# Reshaping a nanobody against a Colubroidea DUF4939 domain-containing protein

The starting design was a 126-residue nanobody that set all three CDR loops against a mostly helical patch of its target, a DUF4939 domain-containing protein from Colubroidea. All structures and binding changes here were computed, not measured.

Target: MDQLRADNAQLSQQVALLTAQVAQMQAACPHHKCPVAVPDKFDGSLAQFPAFFGQCHLYMSLWPVDFPTDQDKVGFLISLLSGSAARWATPLLTQPNQVLDNYGEFCCQFRAMFEDPV

Starting design: AVQLQASGGGFVQPGGSLRLSCAASGFRFSIYHMGWFRQAPGKEREFVSAINLLGGPTYYADSVKGRFTISRDNSKNTVYLQMNSLRAEDTATYYCARLRLSVNLGSVTPDSVDVWGQGTQVTVSS

In silico complex, binder last:
Amino acid sequence: MDQLRADNAQLSQQVALLTAQVAQMQAACPHHKCPVAVPDKFDGSLAQFPAFFGQCHLYMSLWPVDFPTDQDKVGFLISLLSGSAARWATPLLTQPNQVLDNYGEFCCQFRAMFEDPV
Amino acid sequence: AVQLQASGGGFVQPGGSLRLSCAASGFRFSIYHMGWFRQAPGKEREFVSAINLLGGPTYYADSVKGRFTISRDNSKNTVYLQMNSLRAEDTATYYCARLRLSVNLGSVTPDSVDVWGQGTQVTVSS
């Protein structure tokens, strides 16, 4: 028990050190020059929606400084739309629409359109 | 820091052409609408053109419609204004602008602007 606790403490310190090194490397990387892949564009396929939506949230969680406001998050998702998804978004962009200032409400409407009910 | 650097202004004769460029840095260019405004001496800034984040549709003030064309290249973080058939009344300082995402692109005003760029002078004179 005590040897396992000592080994766990050493491993936890190594994990913390490596985590800090990774965070420092990420902070030093210019956002537009990092090798982190932007999610693939979404064309409105119901089958692809969970992967797209999840990948967008993962990407934004890795670069929170790029997404300080709901407008930034909404603009990011819209910038990745193509096909029928882009056609769905176009009326939102051409008329005054407070949904574009509220990421939660935008996601609610986006999921209602493209998320499979089952 | 967010920066919008306009260039390509200059002196041109009536009927001539110029192409303005606006290089963006310090933000994710592809997620914002972009626009052009202009200001003649003693006048307020007025809307010239806008383009949505997806590269279309495009919007124009009536005074420039059919003569000016806005475009963008997201791979270069740049918005352009092609100005043809220039007239003396087009003489102004031209500003590129980042627009709020929720603006009505059919009715853009200076209040729609999130970030202003540096101006570039366009002078149309015989």

Numbering runs sequentially along each chain, without an antibody scheme. In CDR1, R28 formed a salt bridge with target D66, and Y32 hydrogen-bonded to target D72. In CDR2, L53 and L54 covered target I78. In CDR3, L101 lay against target Q71, V74 and L100, while S102 hydrogen-bonded to target D101. Each trial modified the best design so far, called the template.

## Trial 1: I31H+N52L+L105P

Binder I31 rested on target D72, G75 and F76. N52 grazed target L93, and L105 grazed target L93 and T94. With these swaps, predicted binding improved, and the variant became the template.

H31 kept target G75 and F76, left D72 and hydrogen-bonded to S79. L52 settled against target L93, and P105 against target T94. A new polar bond and closer nonpolar packing may both have helped, but no swap was tested alone.

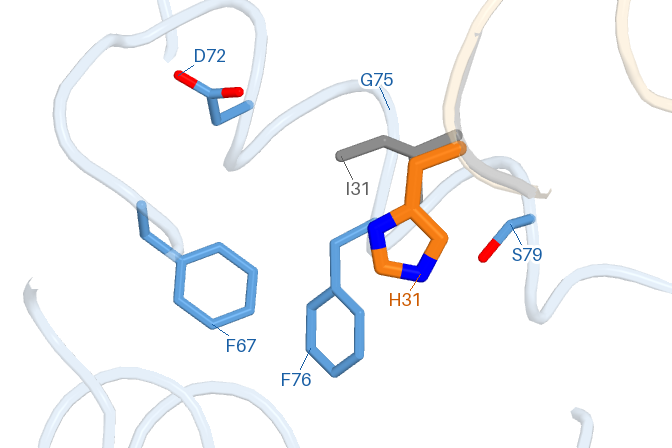
I31H, with the old side chain gray, the new one orange, and target residues including G75, F76 and S79 blue. Only one of the repeated predictions is pictured each time, with dashes for its possible hydrogen bonds; the text counts only contacts that most of the models share.

## Trial 2: L53W+L54I+P105Q

Both binder leucines touched target I78 and L93, with L53 also reaching S79, while P105 met target T94. In silico, the swaps lowered affinity sharply.

The variant could not be placed reliably. Tryptophan may have been too bulky for the space between the helices.

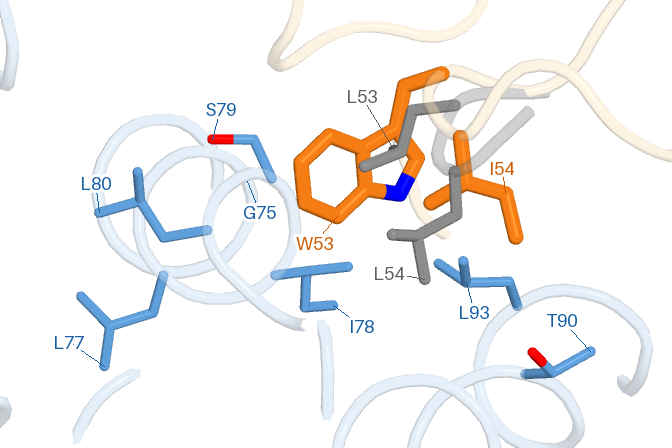
L53W+L54I overlaid on the template's pose, near target I78, S79 and L93.

## Trial 3: P57T+N104F+P105Y

Binder P57 brushed target T94, P105 leaned on it, and N104 lay against target P96. Relative to the template, these swaps weakened the modelled association.

T57 made no lasting contact, F104 met target Q95, and Y105 met target P96. Binder L52 lost target L93, and target G75 touched binder L53 instead of L101. The aromatic rings may have shifted CDR3 and disturbed neighbouring packing.

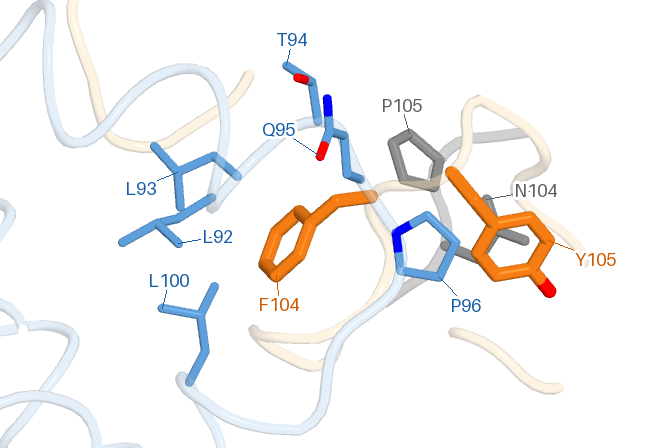
N104F+P105Y beside target T94, Q95 and P96.

## Trial 4: H31L+L52A+P105L

Binder H31 hydrogen-bonded to target S79, while L52 and P105 covered target L93 and T94. The variant's predicted binding fell far short of the template's.

No dependable complex emerged. Leucine's side chain cannot hydrogen-bond and alanine offers little packing surface, so two contacts may have failed together.

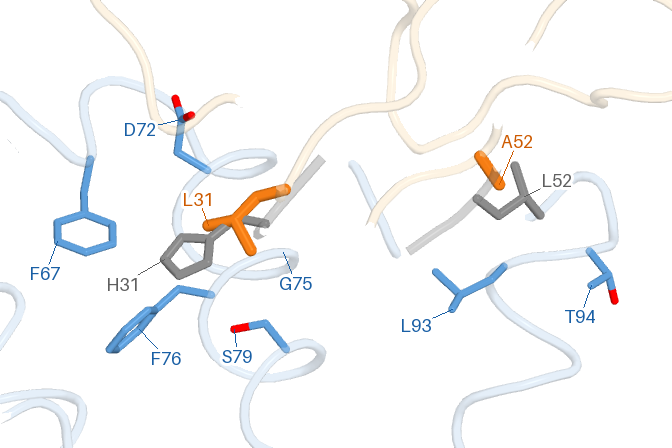
H31L+L52A with target F76, S79 and L93.

## Trial 5: R28W+Y59I+L101W

Binder R28 bonded to target Y59 and D66, and the binder's own Y59 skimmed target T94. L101 nestled among target Q71, V74, G75 and L100. With these swaps, computed binding weakened greatly.

The binding position was uncertain. Losing the salt bridge and crowding a leucine-sized site were both plausible causes.

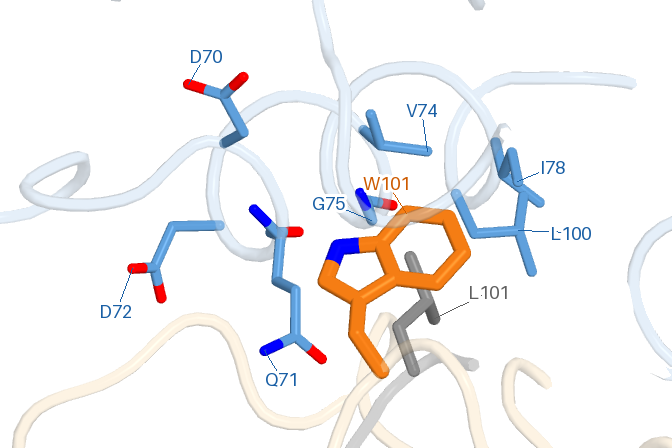
L101W superimposed on the template's pose, among target Q71, V74 and L100.

## Trial 6: H31L+L52S

Binder H31 sat against target G75, F76 and S79, and L52 against target L93. The pair was predicted to lower affinity steeply.

No new contacts could be assigned. Keeping P105 did not prevent the loss, and small, polar serine was probably a poor partner for the target's leucine.

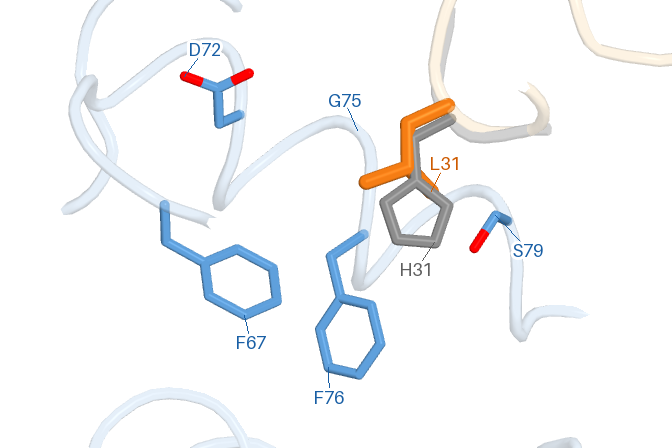
H31L near target G75, F76 and S79.

## Trial 7: R28Y+H33Y+R100Y

Binder R28 paired with target D66, whereas H33 and R100 only grazed target L93 and Q71, respectively. Relative to the template, the tyrosines greatly weakened the predicted association.

The model found no convincing arrangement. Removing two positive charges may have reduced attraction to this acidic site.

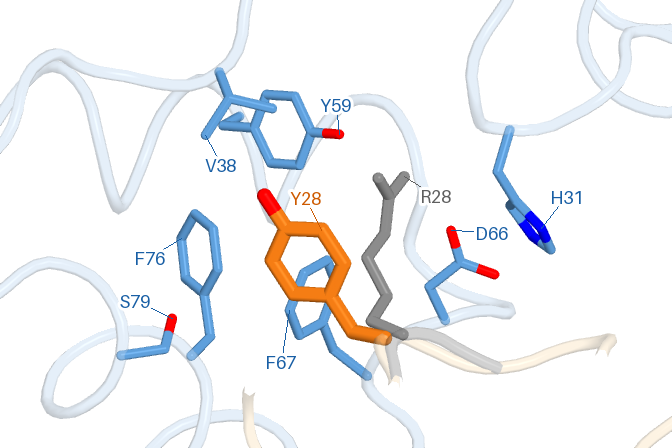
R28Y laid onto the template's pose, beside target Y59, D66 and F67.

## Trial 8: R28P+H31I+L52E

Binder R28, H31 and L52 engaged target D66, S79 and L93, respectively. In computed binding, the variant underperformed the template by a wide margin.

Its placement stayed unresolved. Isoleucine had been accommodated at 31 in the starting design, so likelier causes were proline constraining CDR1 or glutamate bringing charge against a nonpolar neighbour.

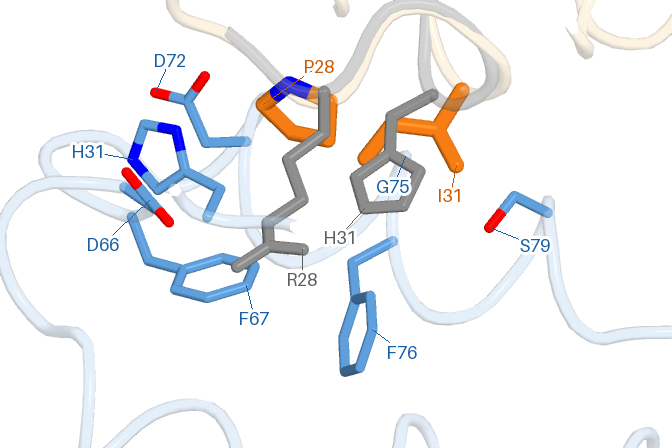
R28P+H31I overlaid on the template's pose, with target D66, F76 and S79.

## Trial 9: H31L+L52N

Binder H31 supplied the bond to target S79, and L52 the packing against target L93. With H31L+L52N, predicted binding dropped sharply.

No trustworthy interface resulted. Asparagine merely restored the starting residue, which cast suspicion on H31L, although that swap always accompanied a change at 52.

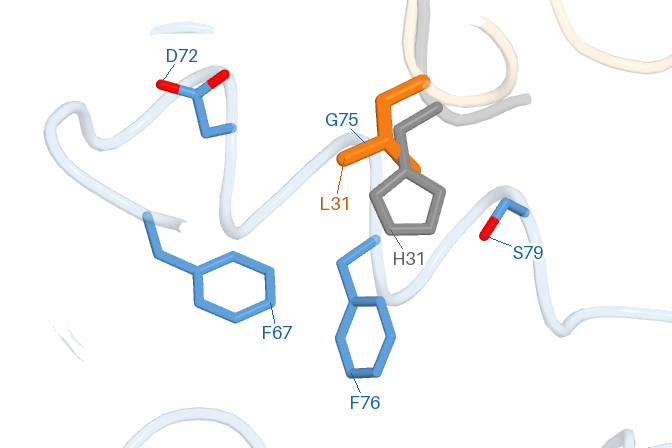
H31L facing target D72, F76 and S79.

## Trial 10: P57S+S102F

Binder P57 lightly touched target T94, and S102 hydrogen-bonded to target D101. In silico, these swaps cut affinity heavily.

The complex could not be modelled with confidence. Phenylalanine probably hurt by replacing a small hydrogen-bond donor with a nonpolar ring beside a carboxylate.

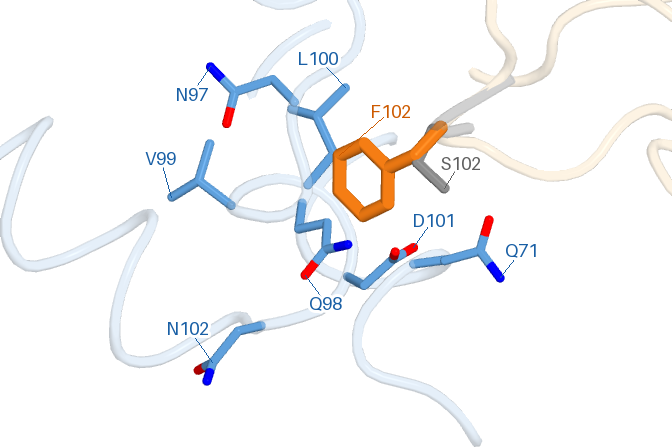
S102F placed on the template's pose, near target Q71, L100 and D101.

## Trial 11: H31K+S102Y

Binder H31 and S102 hydrogen-bonded to target S79 and D101, respectively. Compared with the template, the modelled association was far weaker.

The new contacts were indeterminate. Lysine and tyrosine can both donate hydrogen bonds, but their longer reach may have overshot these partners.

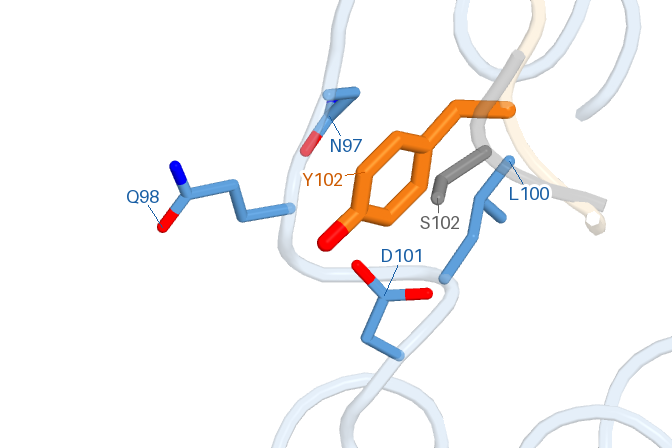
S102Y superimposed on the template's pose, by target L100 and D101.

## Trial 12: R28F+L54V+R100E

Binder R28 bonded to target Y59 and D66, L54 covered target I78 and L93, and R100 brushed target Q71. The variant's expected binding trailed far behind the template's.

No clear binding mode appeared. Phenylalanine's lack of donors, valine's shorter reach and the charge reversal could each have contributed.

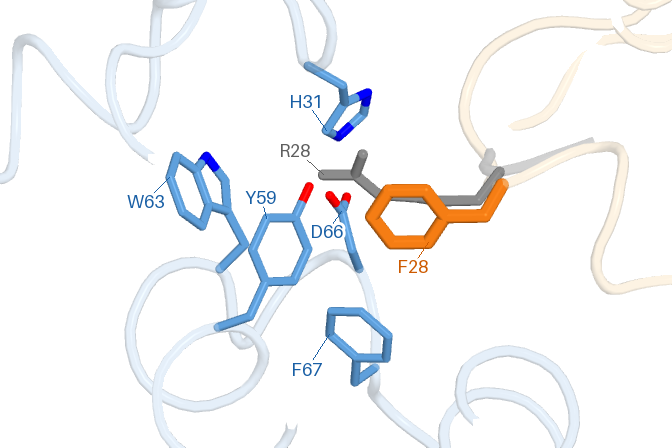
R28F overlaid on the template's pose, near target Y59, W63 and D66.

## Trial 13: L54M+R100N+P105F

Binder L54 lay on target I78 and L93, R100 skimmed target Q71, and P105 rested on target T94. With these swaps, predicted binding weakened severely.

There was no reliable structure, so contacts could not explain the loss. Proline's rigidity may have mattered, since every variant that replaced P105 fared worse.

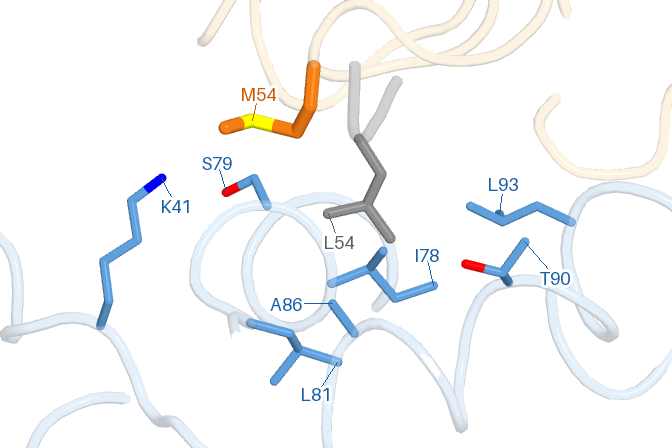
L54M laid onto the template's pose, among target I78, T90 and L93.

## Trial 14: R28V+Y32M+S102Y

Binder R28, Y32 and S102 each engaged a target aspartate: D66, D72 and D101, respectively. The swaps were computed to reduce affinity greatly.

The binder's orientation was left in doubt. Valine and methionine offer no side-chain donors and tyrosine is much longer than serine, so all three links may have broken.

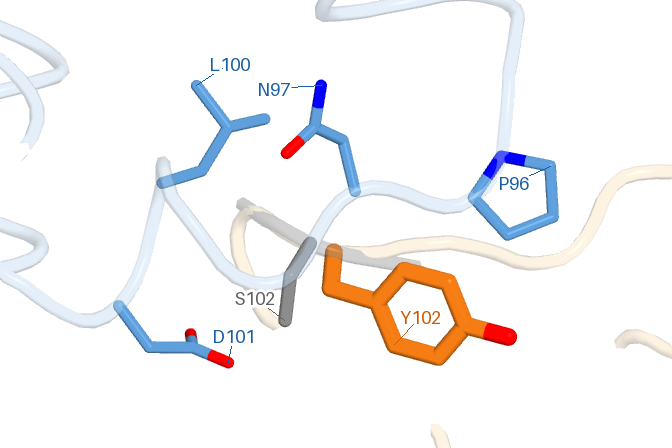
S102Y set on the template's pose, with target P96, L100 and D101.

## Trial 15: R28H+S112D

Binder R28 touched the target's H31, hydrogen-bonded to its Y59 and formed a salt bridge with its D66. Binder S112 had no persistent target contact. Relative to the template, the pair greatly strengthened the predicted association and was kept.

H28 lay against target D66 and hydrogen-bonded to it, binder L53 regained target G75, and D112 made no stable contact. Compact, polar histidine may have suited D66 better than flexible arginine or the bulky or nonpolar residues tried. An indirect effect of D112 on CDR3 could not be excluded.

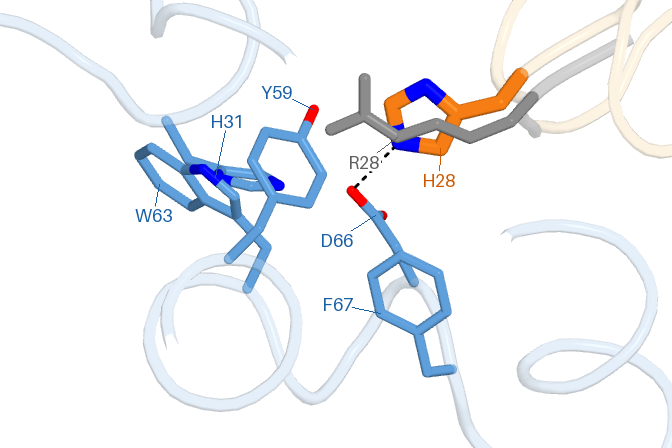
R28H beside target Y59, D66 and F67.

## The final design

The best design carried R28H+I31H+N52L+L105P+S112D, from trials 1 and 15. It was predicted to bind far better than the start, with a confidently modelled interface. In this model, binder H31 lay against target F67 and F76 without the earlier bond to S79, so that bond may not explain histidine's value.

Final design: AVQLQASGGGFVQPGGSLRLSCAASGFHFSHYHMGWFRQAPGKEREFVSAILLLGGPTYYADSVKGRFTISRDNSKNTVYLQMNSLRAEDTATYYCARLRLSVNPGSVTPDDVDVWGQGTQVTVSS

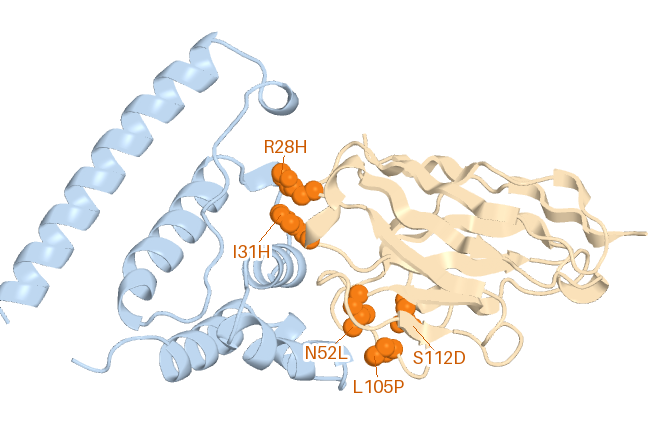
The final complex, with the target pale blue, the binder pale orange and side chains changed from the start as orange spheres.

## What this target wants

The predictions favored hydrogen-bond donors facing the target's aspartates: binder H28 at D66, Y32 at D72 and a small S102 at D101. They also favored leucines at binder 52, 53 and 54 over target I78 and L93, and at 101 against target V74 and L100. Binder H31 beside target F76 and P105 on target T94 completed the interface.

They disfavored large aromatics at binder 28, 53, 101, 102, 104 and 105, leucine or lysine at 31, and small or polar residues at 52. Because every swap came with others, these preferences describe combinations more securely than single positions.